# Interface mutations in an antibody Fv designed against AKJ40_00165

Target, UPF0235 protein AKJ40_00165 from candidate division MSBL1 (possibly one domain of it): MLKQEDNGVVVNLKVIPNSQKFEIKDVNPWRKKLRISVSSSPEDGKANQELLDGLETVLGSKVDIVSGVKSREKQIVVRDVPIDEVIEKLGLRDFISDF

Starting Fv: VH: EVQLVESGGGLVQPGGSLRLSCAASGFTLSNKYMHWVRQAPGKGLEWVAYIHARRSGTDYADSVKGRFTISADTSKNTAYLQMNSLRAEDTAVYYCSRMNINVDDSIKLDYWGQGTLVTVSS VL: DIQMTQSPSSLSASVGDRVTITCRASQAIGNDLAWYQQKPGKAPKLLIYAASTLQSGVPSRFSGSGSGTDFTLTISSLQPEDFATYYCQSSYNSLTFGQGTKVEIK

A model of the two together, with the target as the first chain:
């Protein structure tokens, strides 16, 4: 689901476009991806920009897409935020038992 | 000590309904996935449904979709399985189990209840 | 959905024997596999998770190996209390159990 790497914390996502709003939803327990809804359509960067803007607001730091730019399944990197703080701000303590 | 206790099983006619309960102690239900898994007499294990109690995320096996509803009451630390439109093939011992997701992405169902028997017979 | 096929369906072995049980997934599941022991009239008990990680309190004679599609549970020296049915279980897309392997002691 997430791991600390040299360039930041990498998080695995499933993006749900065409929703009512940006929202951090839940974790799929089988594939261990954080589901995030966005209101934008999946076309040409709109969903991605809404995703990044929303995540940067929640995390208080820069977020970049590392893989899956054209996919609903993405990896993002969170810059300059410790993994414990990423877990807290994304609400992942509800899902992860050990840390 | 973690314990899970199922209740609410019994004999019911086809088309009938039952509600199963899974009472948890020794941990807080709200931050866990809770599962129902069933075992027909002399048969293997079959997953039925899960709920994440705090976020209300659910999923169901295809064999029960539209007929069964999983829910949780965090104030009672209890999960439920509402079973409607019961069929003979739903006859089984129903177990509840707790699932953990570790930060290394490993999954385990580490605690199981004793099970409750549901018999659907005309 | 993923199908999990266990082999053999049943076996008989003597105390002290090395016992192996195999489990094959219909598609690659990485290490998203667990092993359970079930005795008659009892709930399943977790033995192994993440293909090879031993659950706390489980005797070290139990071990798991494999990845992808082919997995093995090994009991290095069978004991009388190991008479049970063993299930593998995938957690890749949903919880899917193998059909079980009954271990009987001669």
């Amino acid at each position: 689901m997430l791991k600390q790497e040299d360039n930041g914390v990498v998080v695995n996502l499933k993006v749900i476009p065409n929703s009512q709003k940006f929202e951090i939803k839940d974790v799929n327990p089988w594939r261990k991806k954080l589901r995030i809804s966005v209101s934008s359509s999946p076309e040409d960067g709109k969903a991605n920009q809404e995703l990044l803007d929303g995540l940067e607001t929640v995390l208080g730091s820069k977020v970049d897409i590392v893989s899956g730019v054209k996919s609903r399944e993405k990896q993002i990197v969170v810059r300059d935020v410790p993994i414990d703080e990423v877990i807290e701000k994304l609400g992942l303590r509800d899902f992860i038992s050990d840390f | 000590e973690v314990q899970l206790v199922e209740s609410g099983g019994g004999l019911v006619q086809p088309g009938g309904s039952l509600r199963l309960s899974c009472a948890a102690s020794g941990f807080t239900l709200s931050n866990k996935y809770m599962h129902w898994v069933r075992q027909a007499p002399g048969k293997g294990l079959e997953w039925v449904a899960y709920i994440h109690a705090r976020r209300s995320g659910t999923d169901y096996a295809d064999s029960v979709k539209g007929r069964f509803t999983i829910s949780a009451d965090t104030s009672k630390n209890t999960a439920y399985l509402q079973m409607n439109s019961l069929r003979a093939e739903d006859t089984a011992v129903y177990y509840c189990s707790r699932m953990n997701i570790n930060v290394d992405d490993s999954i385990k169902l580490d605690y199981w209840g004793q099970g409750t028997l549901v018999t659907v017979s005309s | 959905d993923i199908q999990m096929t266990q082999s053999p369906s049943s076996l008989s072995a003597s105390v002290g024997d090395r016992v192996t049980i195999t489990c094959r997934a219909s598609q690659a599941i990485g290490n998203d596999l667990a092993w359970y022991q079930q005795k008659p009239g009892k709930a399943p008990k977790l033995l192994i998770y993440a293909a090879s990680t031993l659950q706390s309190g489980v005797p070290s004679r139990f071990s798991g190996s494999g990845s992808g599609t082919d997995f093995t549970l090994t009991i290095s020296s069978l004991q009388p209390e190991d008479f049970a049915t063993y299930y593998c279980q995938s957690s890749y897309n949903s919880l899917t159990f193998g059909q079980g392997t009954k271990v009987e002691i001669k």

The site spanned the target's N-terminus, the stretch from Ile24 to Lys32 with its Pro29–Trp30 loop, and the C-terminal region through Phe99. Antibody residues are marked heavy or light and numbered sequentially along each chain; all others belong to the target. Every structure and outcome here was computed, not measured in a laboratory. Each candidate was made from and compared with the reference, the best design up to that point.

## Light S91T

Light Ser91, in CDR-L3, grazed Trp30. With threonine there, the Fv was predicted to bind worse, and the mutation was dropped. No reliable pose emerged, so crowding by the added methyl group was only a possible cause.

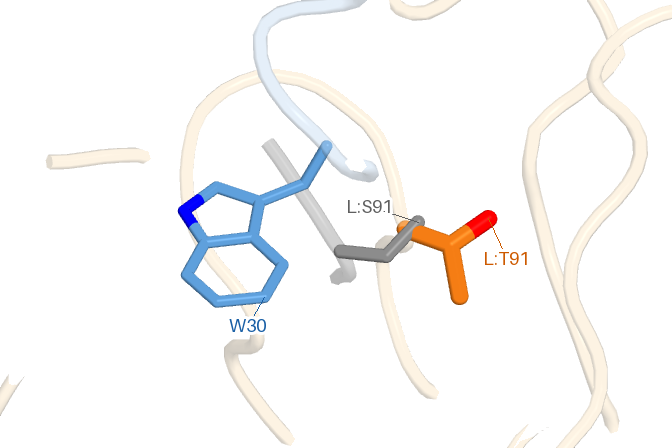
Light S91T beside target Trp30, with the old side chain in gray, the new one in orange and target residues in blue. The close-ups each come from a single predicted structure, whose polar contacts are dashed; the discussion ignores those that don't recur across predictions.

## Heavy D105P

Heavy Asp105, in CDR-H3, lay against Met1 and Lys32, hydrogen-bonding to the Met1 backbone and, through its own backbone, to Lys32. Proline was expected to reduce affinity sharply and was not kept. The complex could not be modelled with confidence. Proline lacks both a carboxylate and a backbone NH, and it may also have distorted the loop.

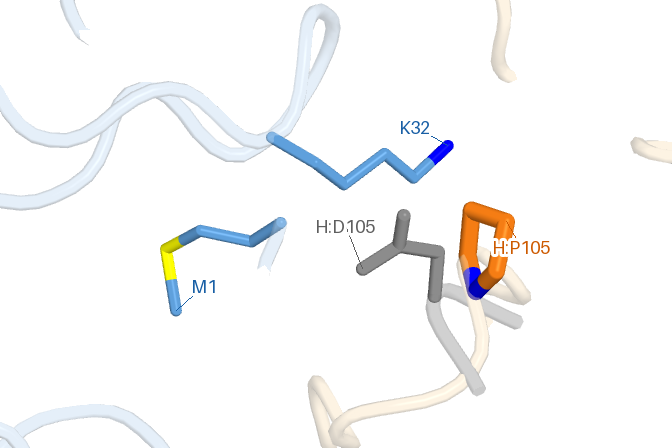
Heavy D105P with target Met1 and Lys32.

## Light S91E

Glutamate replaced light Ser91 at its marginal contact with Trp30. This candidate was far inferior by the score and was discarded. Its pose was also uncertain. Together with the threonine result, this suggested little room here, especially for a charged group.

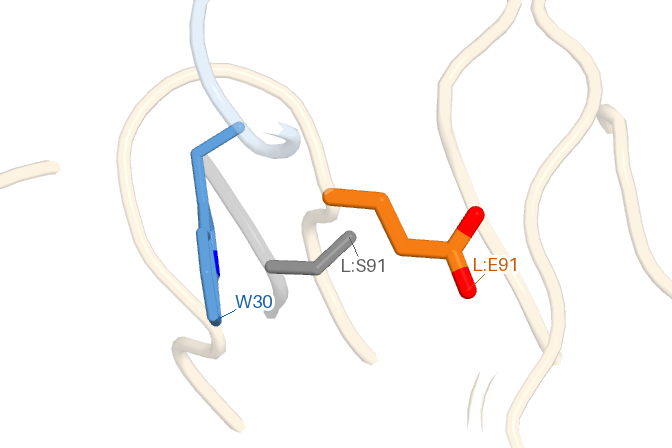
Light S91E with target Trp30.

## Heavy R55M

Heavy Arg55, in CDR-H2, hydrogen-bonded to the backbones of Lys25 and Gly91, rested against Asp94 and Phe95, and formed a salt bridge with Asp94. The methionine variant was expected to be a much weaker binder, so arginine stayed. No dependable pose was obtained. Methionine offers a long, flexible chain but neither charge nor hydrogen-bond donors, which pointed to the guanidinium group as the important part.

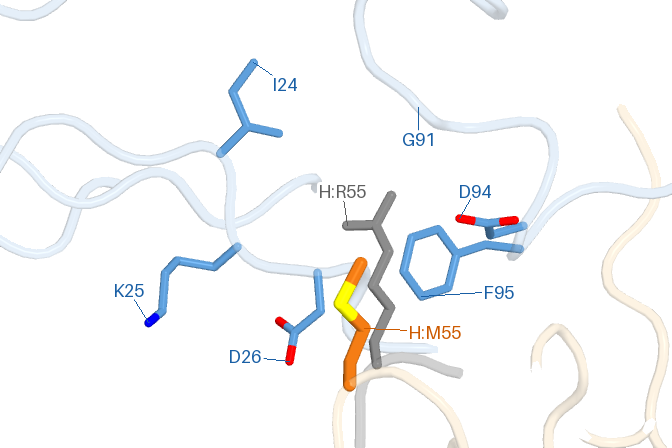
Heavy R55M with target Lys25, Gly91, Asp94 and Phe95.

## Heavy N100T

Heavy Asn100, in CDR-H3, touched Ser97 and hydrogen-bonded to it. Threonine left predicted affinity essentially unchanged, and the reference stood. The new residue still met Ser97 but made no hydrogen bond, implying that the bond contributed little.

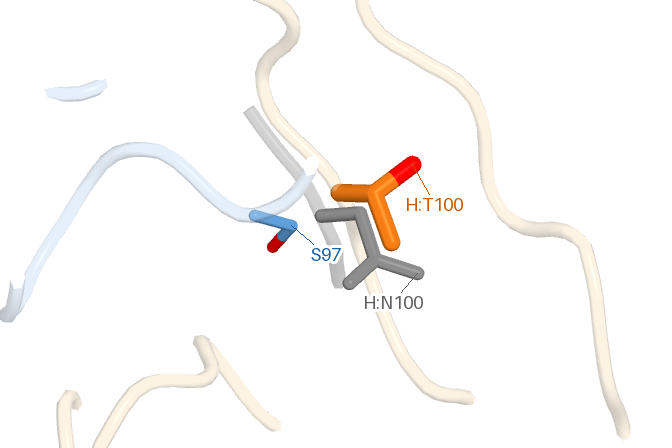
Heavy N100T with target Ser97.

## Heavy G57S

Heavy Gly57, in CDR-H2, made only glancing contact with Asp26. The serine variant was predicted to bind better and became the reference. Serine sat against Asp26 and hydrogen-bonded to it, a small hydroxyl being a natural partner for a carboxylate. Elsewhere, heavy Asn102, heavy Lys108 and light framework Tyr49 came to rest on Phe99, while heavy Asn31 eased away from Asp94. The gain may therefore have been partly indirect.

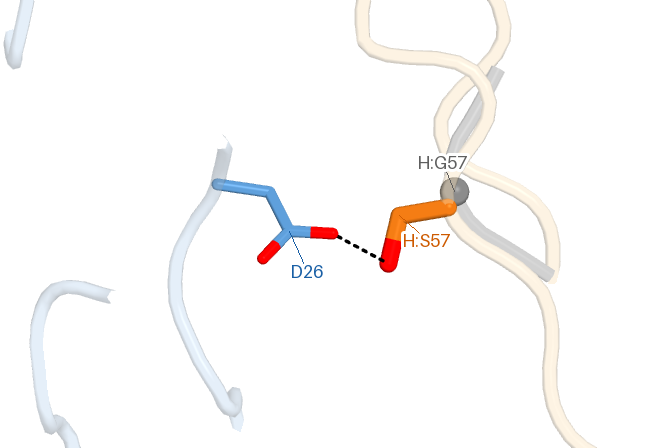
Heavy G57S with target Asp26.

## Heavy N31F

Heavy Asn31, in CDR-H1, now only brushed Asp94. Phenylalanine was inferior by the score and was not retained. The ring scarcely reached Asp94 and Phe95, and heavy Arg55 lost its packing against Asp94. The added bulk apparently disturbed this polar edge without finding a hydrophobic seat.

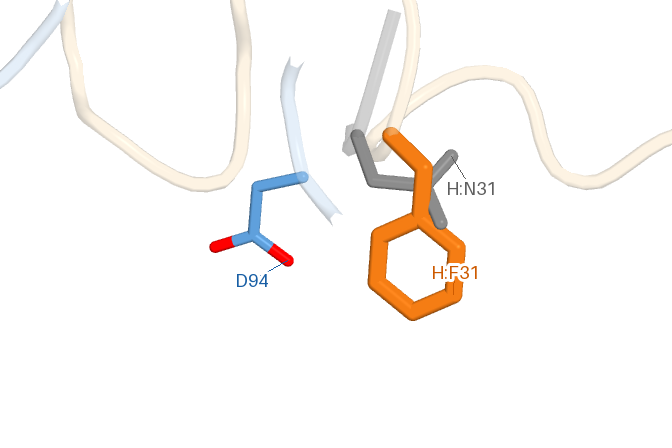
Heavy N31F with target Asp94.

## Heavy D105L

In this reference, heavy Asp105 bonded to the Met1 backbone and leaned on Lys32. The leucine variant was predicted to bind far worse and was set aside. Leucine touched Met1, Leu2 and Lys32 but lost the hydrogen bond. Heavy Val103 reached Phe99, whereas heavy Asn100, Asn102 and Lys108 all left it. Nonpolar contact seemed a poor substitute for an acidic group beside the N-terminus and a lysine.

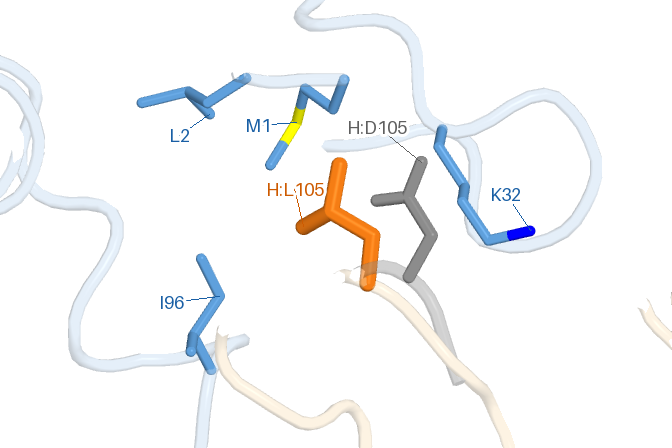
Heavy D105L with target Met1, Leu2, Lys32 and Ile96.

## Heavy V103R + light S94G

Heavy Val103, in CDR-H3, skimmed Leu2, Ile83, Ile87 and Ile96, while light Ser94, in CDR-L3, was just within reach of Trp30. The paired mutations were expected to enhance affinity, and both entered the reference.

Heavy Arg103 formed a salt bridge with Asp84 and lay against Phe99; light Gly94 remained marginal to Trp30. Heavy Asn31 regained Asp94, heavy Ile107 shifted from Lys32 to Trp30, and heavy Asn100 and Asn102 lost their packing on Phe99. Arginine's reach to an acidic residue was a plausible benefit, but neither mutation was tested alone.

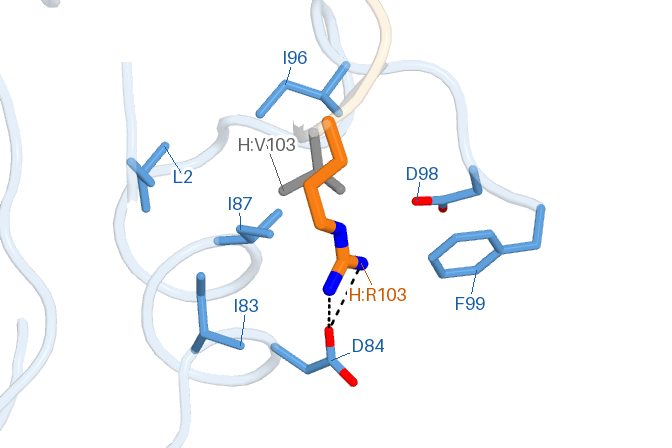
Heavy V103R with target Asp84, Phe99 and neighboring residues.

## Heavy K32R

Heavy Lys32, in CDR-H1, donated a hydrogen bond to Ser97. The arginine variant was about equal by the score and was not adopted. It kept the charge but made only faint contact with Asp94 and Ser97. Heavy Arg103 gained contact with Ile87, and heavy Met99 lost Pro29. Either these changes offset one another or the hydrogen bond mattered little.

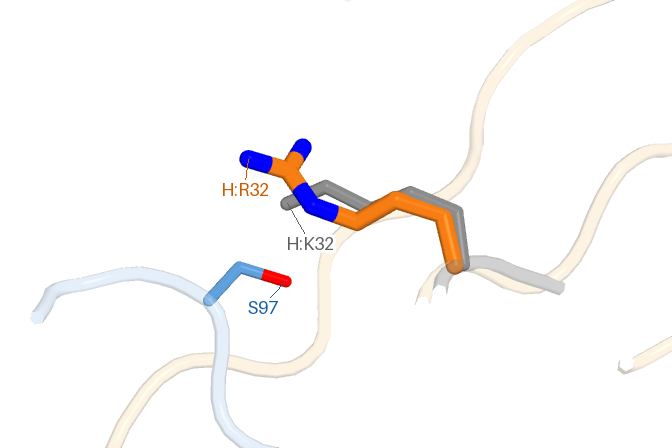
Heavy K32R with target Ser97.

## Heavy N31D + heavy Y50E

Heavy Asn31 rested against Asp94, and heavy Tyr50, in CDR-H2, covered Pro29 and Trp30. Introducing both acidic residues was expected to reduce affinity greatly, and neither was kept. The Fv adopted a different pose, in which heavy Asp31 had no stable contact and heavy Glu50 touched Trp30 and formed a salt bridge with Arg31. Repulsion from Asp94 and loss of the aromatic ring over Pro29 were both possible causes, and they could not be separated.

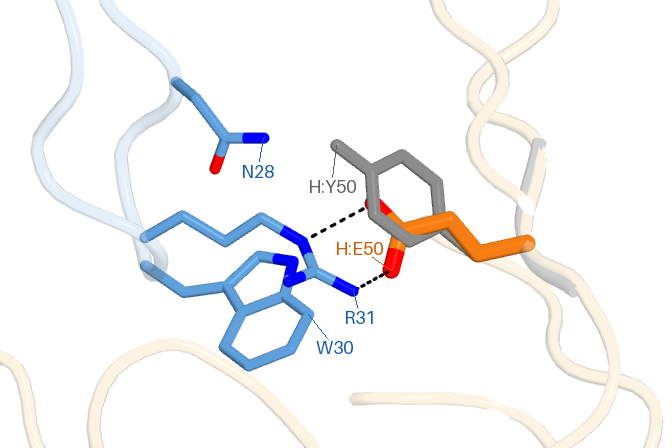
Heavy Y50E with target Asn28, Trp30 and Arg31, the old binder overlaid on the new pose.

## Heavy D105Y

Tyrosine replaced heavy Asp105, which was hydrogen-bonded to the Met1 backbone and, by its own backbone, to Lys32. The result was expected to be a weaker binder, and aspartate remained. Tyrosine spread over Met1, Lys32 and Ile96 and bonded to the Leu2 backbone, but the original hydrogen bonds disappeared. The new bond may have softened the loss relative to proline and leucine, although the references differed. All three results were consistent with a preference for aspartate's charge and geometry.

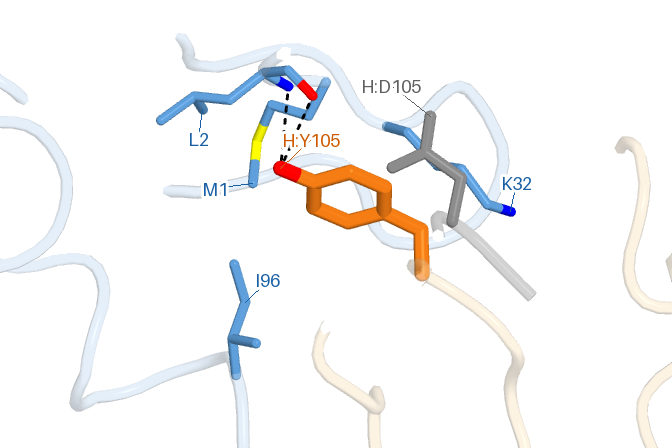
Heavy D105Y with target Met1, Leu2, Lys32 and Ile96.

## Heavy R55Q + light N93T

Heavy Arg55 still linked the Lys25 and Gly91 backbones with Asp94 and Phe95, while light Asn93, in CDR-L3, lightly touched Trp30 and Arg31. The double mutant was predicted to bind worse and was discarded.

Heavy Gln55 hydrogen-bonded to Asp94 and met Phe95, but lacked the salt bridge and backbone bonds. Light Thr93 hardly touched Trp30. Heavy Ser57 lost Asp26 and heavy Met99 lost Pro29, though heavy Ile107 regained Lys32. Removing arginine was the likelier cause, given the methionine result, but the light mutation could have contributed.

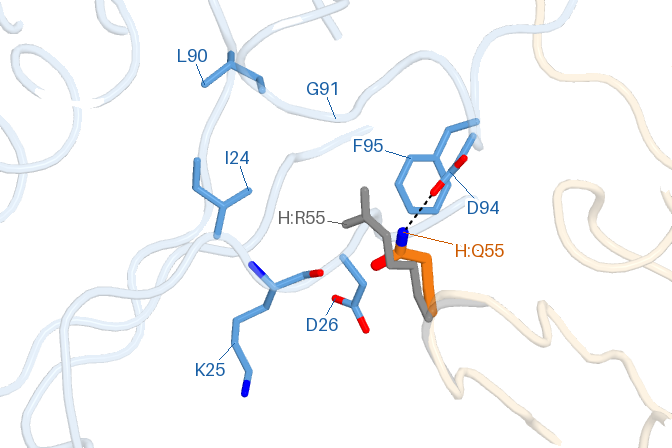
Heavy R55Q with target Lys25, Asp26, Gly91, Asp94 and Phe95.

## Heavy Y33V

Heavy Tyr33, in CDR-H1, hydrogen-bonded to the Val27 backbone and nestled against Pro29 and Phe95. Valine was far inferior by the score and was not carried forward. The model found no trustworthy pose. A short aliphatic side chain presumably could neither span Pro29 and Phe95 nor replace the hydrogen bond.

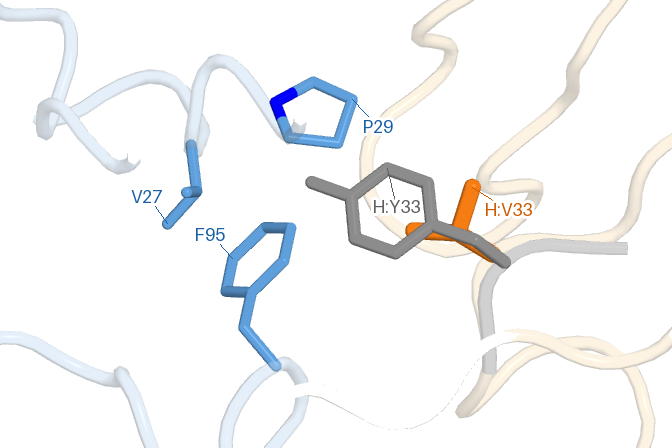
Heavy Y33V with target Val27, Pro29 and Phe95.

## Heavy N100L

Heavy Asn100 retained its hydrogen bond to Ser97. The leucine variant was expected to be a stronger binder and became the reference. Leucine packed against both Ser97 and Phe99, and heavy Asn102 settled on Phe99 and bonded to its backbone. Heavy Lys32 lost its bond to Ser97, and heavy Arg103 came near the like-charged Arg93. Nonpolar contact with Phe99, which the shorter threonine had not made, probably helped outweigh these costs.

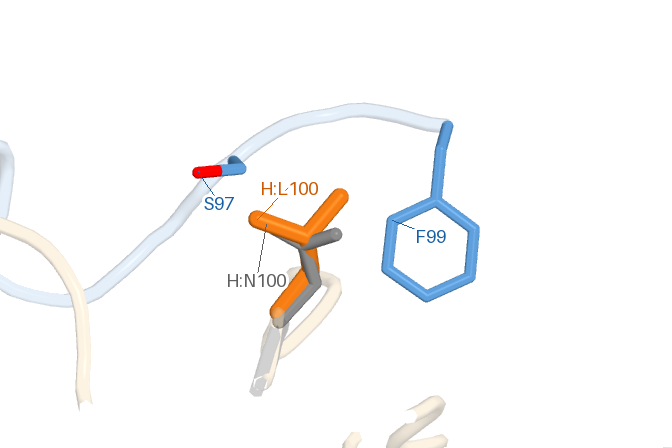
Heavy N100L with target Ser97 and Phe99.

## Heavy R55D + light S91T

Heavy Arg55 held its backbone bonds and Asp94 salt bridge while packing against Asp26, Asp94 and Phe95; light Ser91 grazed Trp30. Together, the mutations were predicted to make binding far worse, and the reference stood.

Heavy Asp55 still touched Asp26 and Phe95, but lost the polar network and placed a negative charge beside Asp26. Light Thr91 remained peripheral to Trp30. Heavy Met99 lost Pro29 and heavy Ile107 lost Trp30, while heavy Ser106 gained Phe99. Charge reversal in an acidic patch was a likely cause, but light S91T had been unfavorable alone and may have shared responsibility.

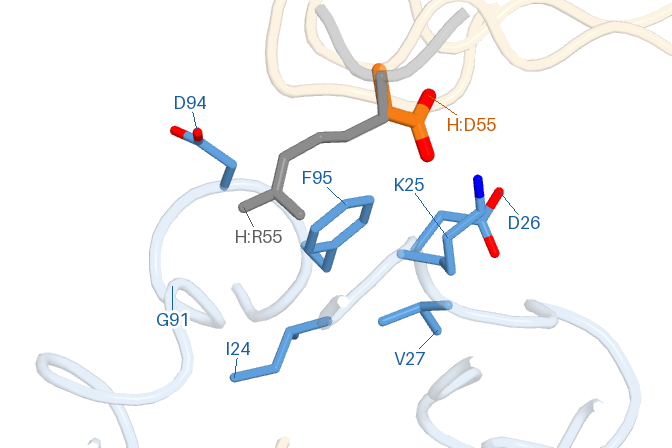
Heavy R55D with target Lys25, Asp26, Gly91, Asp94 and Phe95.

## Final design and what the predictions favored

The best design carried heavy G57S + N100L + V103R and light S94G. It was predicted to bind far better than the starting Fv, with a confidently modelled interface.

Final Fv: VH: EVQLVESGGGLVQPGGSLRLSCAASGFTLSNKYMHWVRQAPGKGLEWVAYIHARRSSTDYADSVKGRFTISADTSKNTAYLQMNSLRAEDTAVYYCSRMLINRDDSIKLDYWGQGTLVTVSS VL: DIQMTQSPSSLSASVGDRVTITCRASQAIGNDLAWYQQKPGKAPKLLIYAASTLQSGVPSRFSGSGSGTDFTLTISSLQPEDFATYYCQSSYNGLTFGQGTKVEIK

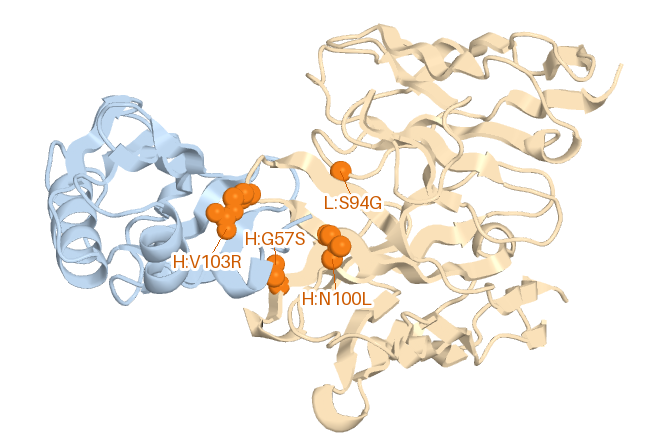
The final complex, with the target in pale blue, the binder in pale orange and side chains that differ from the start as orange spheres.

The predictions favored aromatic and nonpolar cover for Pro29, Trp30 and Phe95, led by heavy Tyr33 with its bond to the Val27 backbone. Heavy Tyr50, His35, Met99 and Ile107 and light Leu95 surrounded Trp30, though none was tested alone. At Phe99, a nonpolar side chain with enough reach was preferred, as in heavy Leu100.

Around Asp94, the predictions favored a long, positively charged donor at heavy position 55, able to reach the Lys25 and Gly91 backbones as well. Asp26 suited the small hydroxyl of heavy Ser57. Heavy Arg103 paired with Asp84 and Asp98, although its benefit was seen only alongside light Gly94. Near Met1 and target Lys32, heavy Asp105 was preferred to every replacement tried.

The changes to avoid, by these predictions, were removing the charge at heavy 55 or 105, shrinking heavy Tyr33, enlarging light Ser91, putting phenylalanine at heavy 31, and making heavy 31 and 50 acidic together. Side-chain hydrogen bonds to Ser97 appeared dispensable.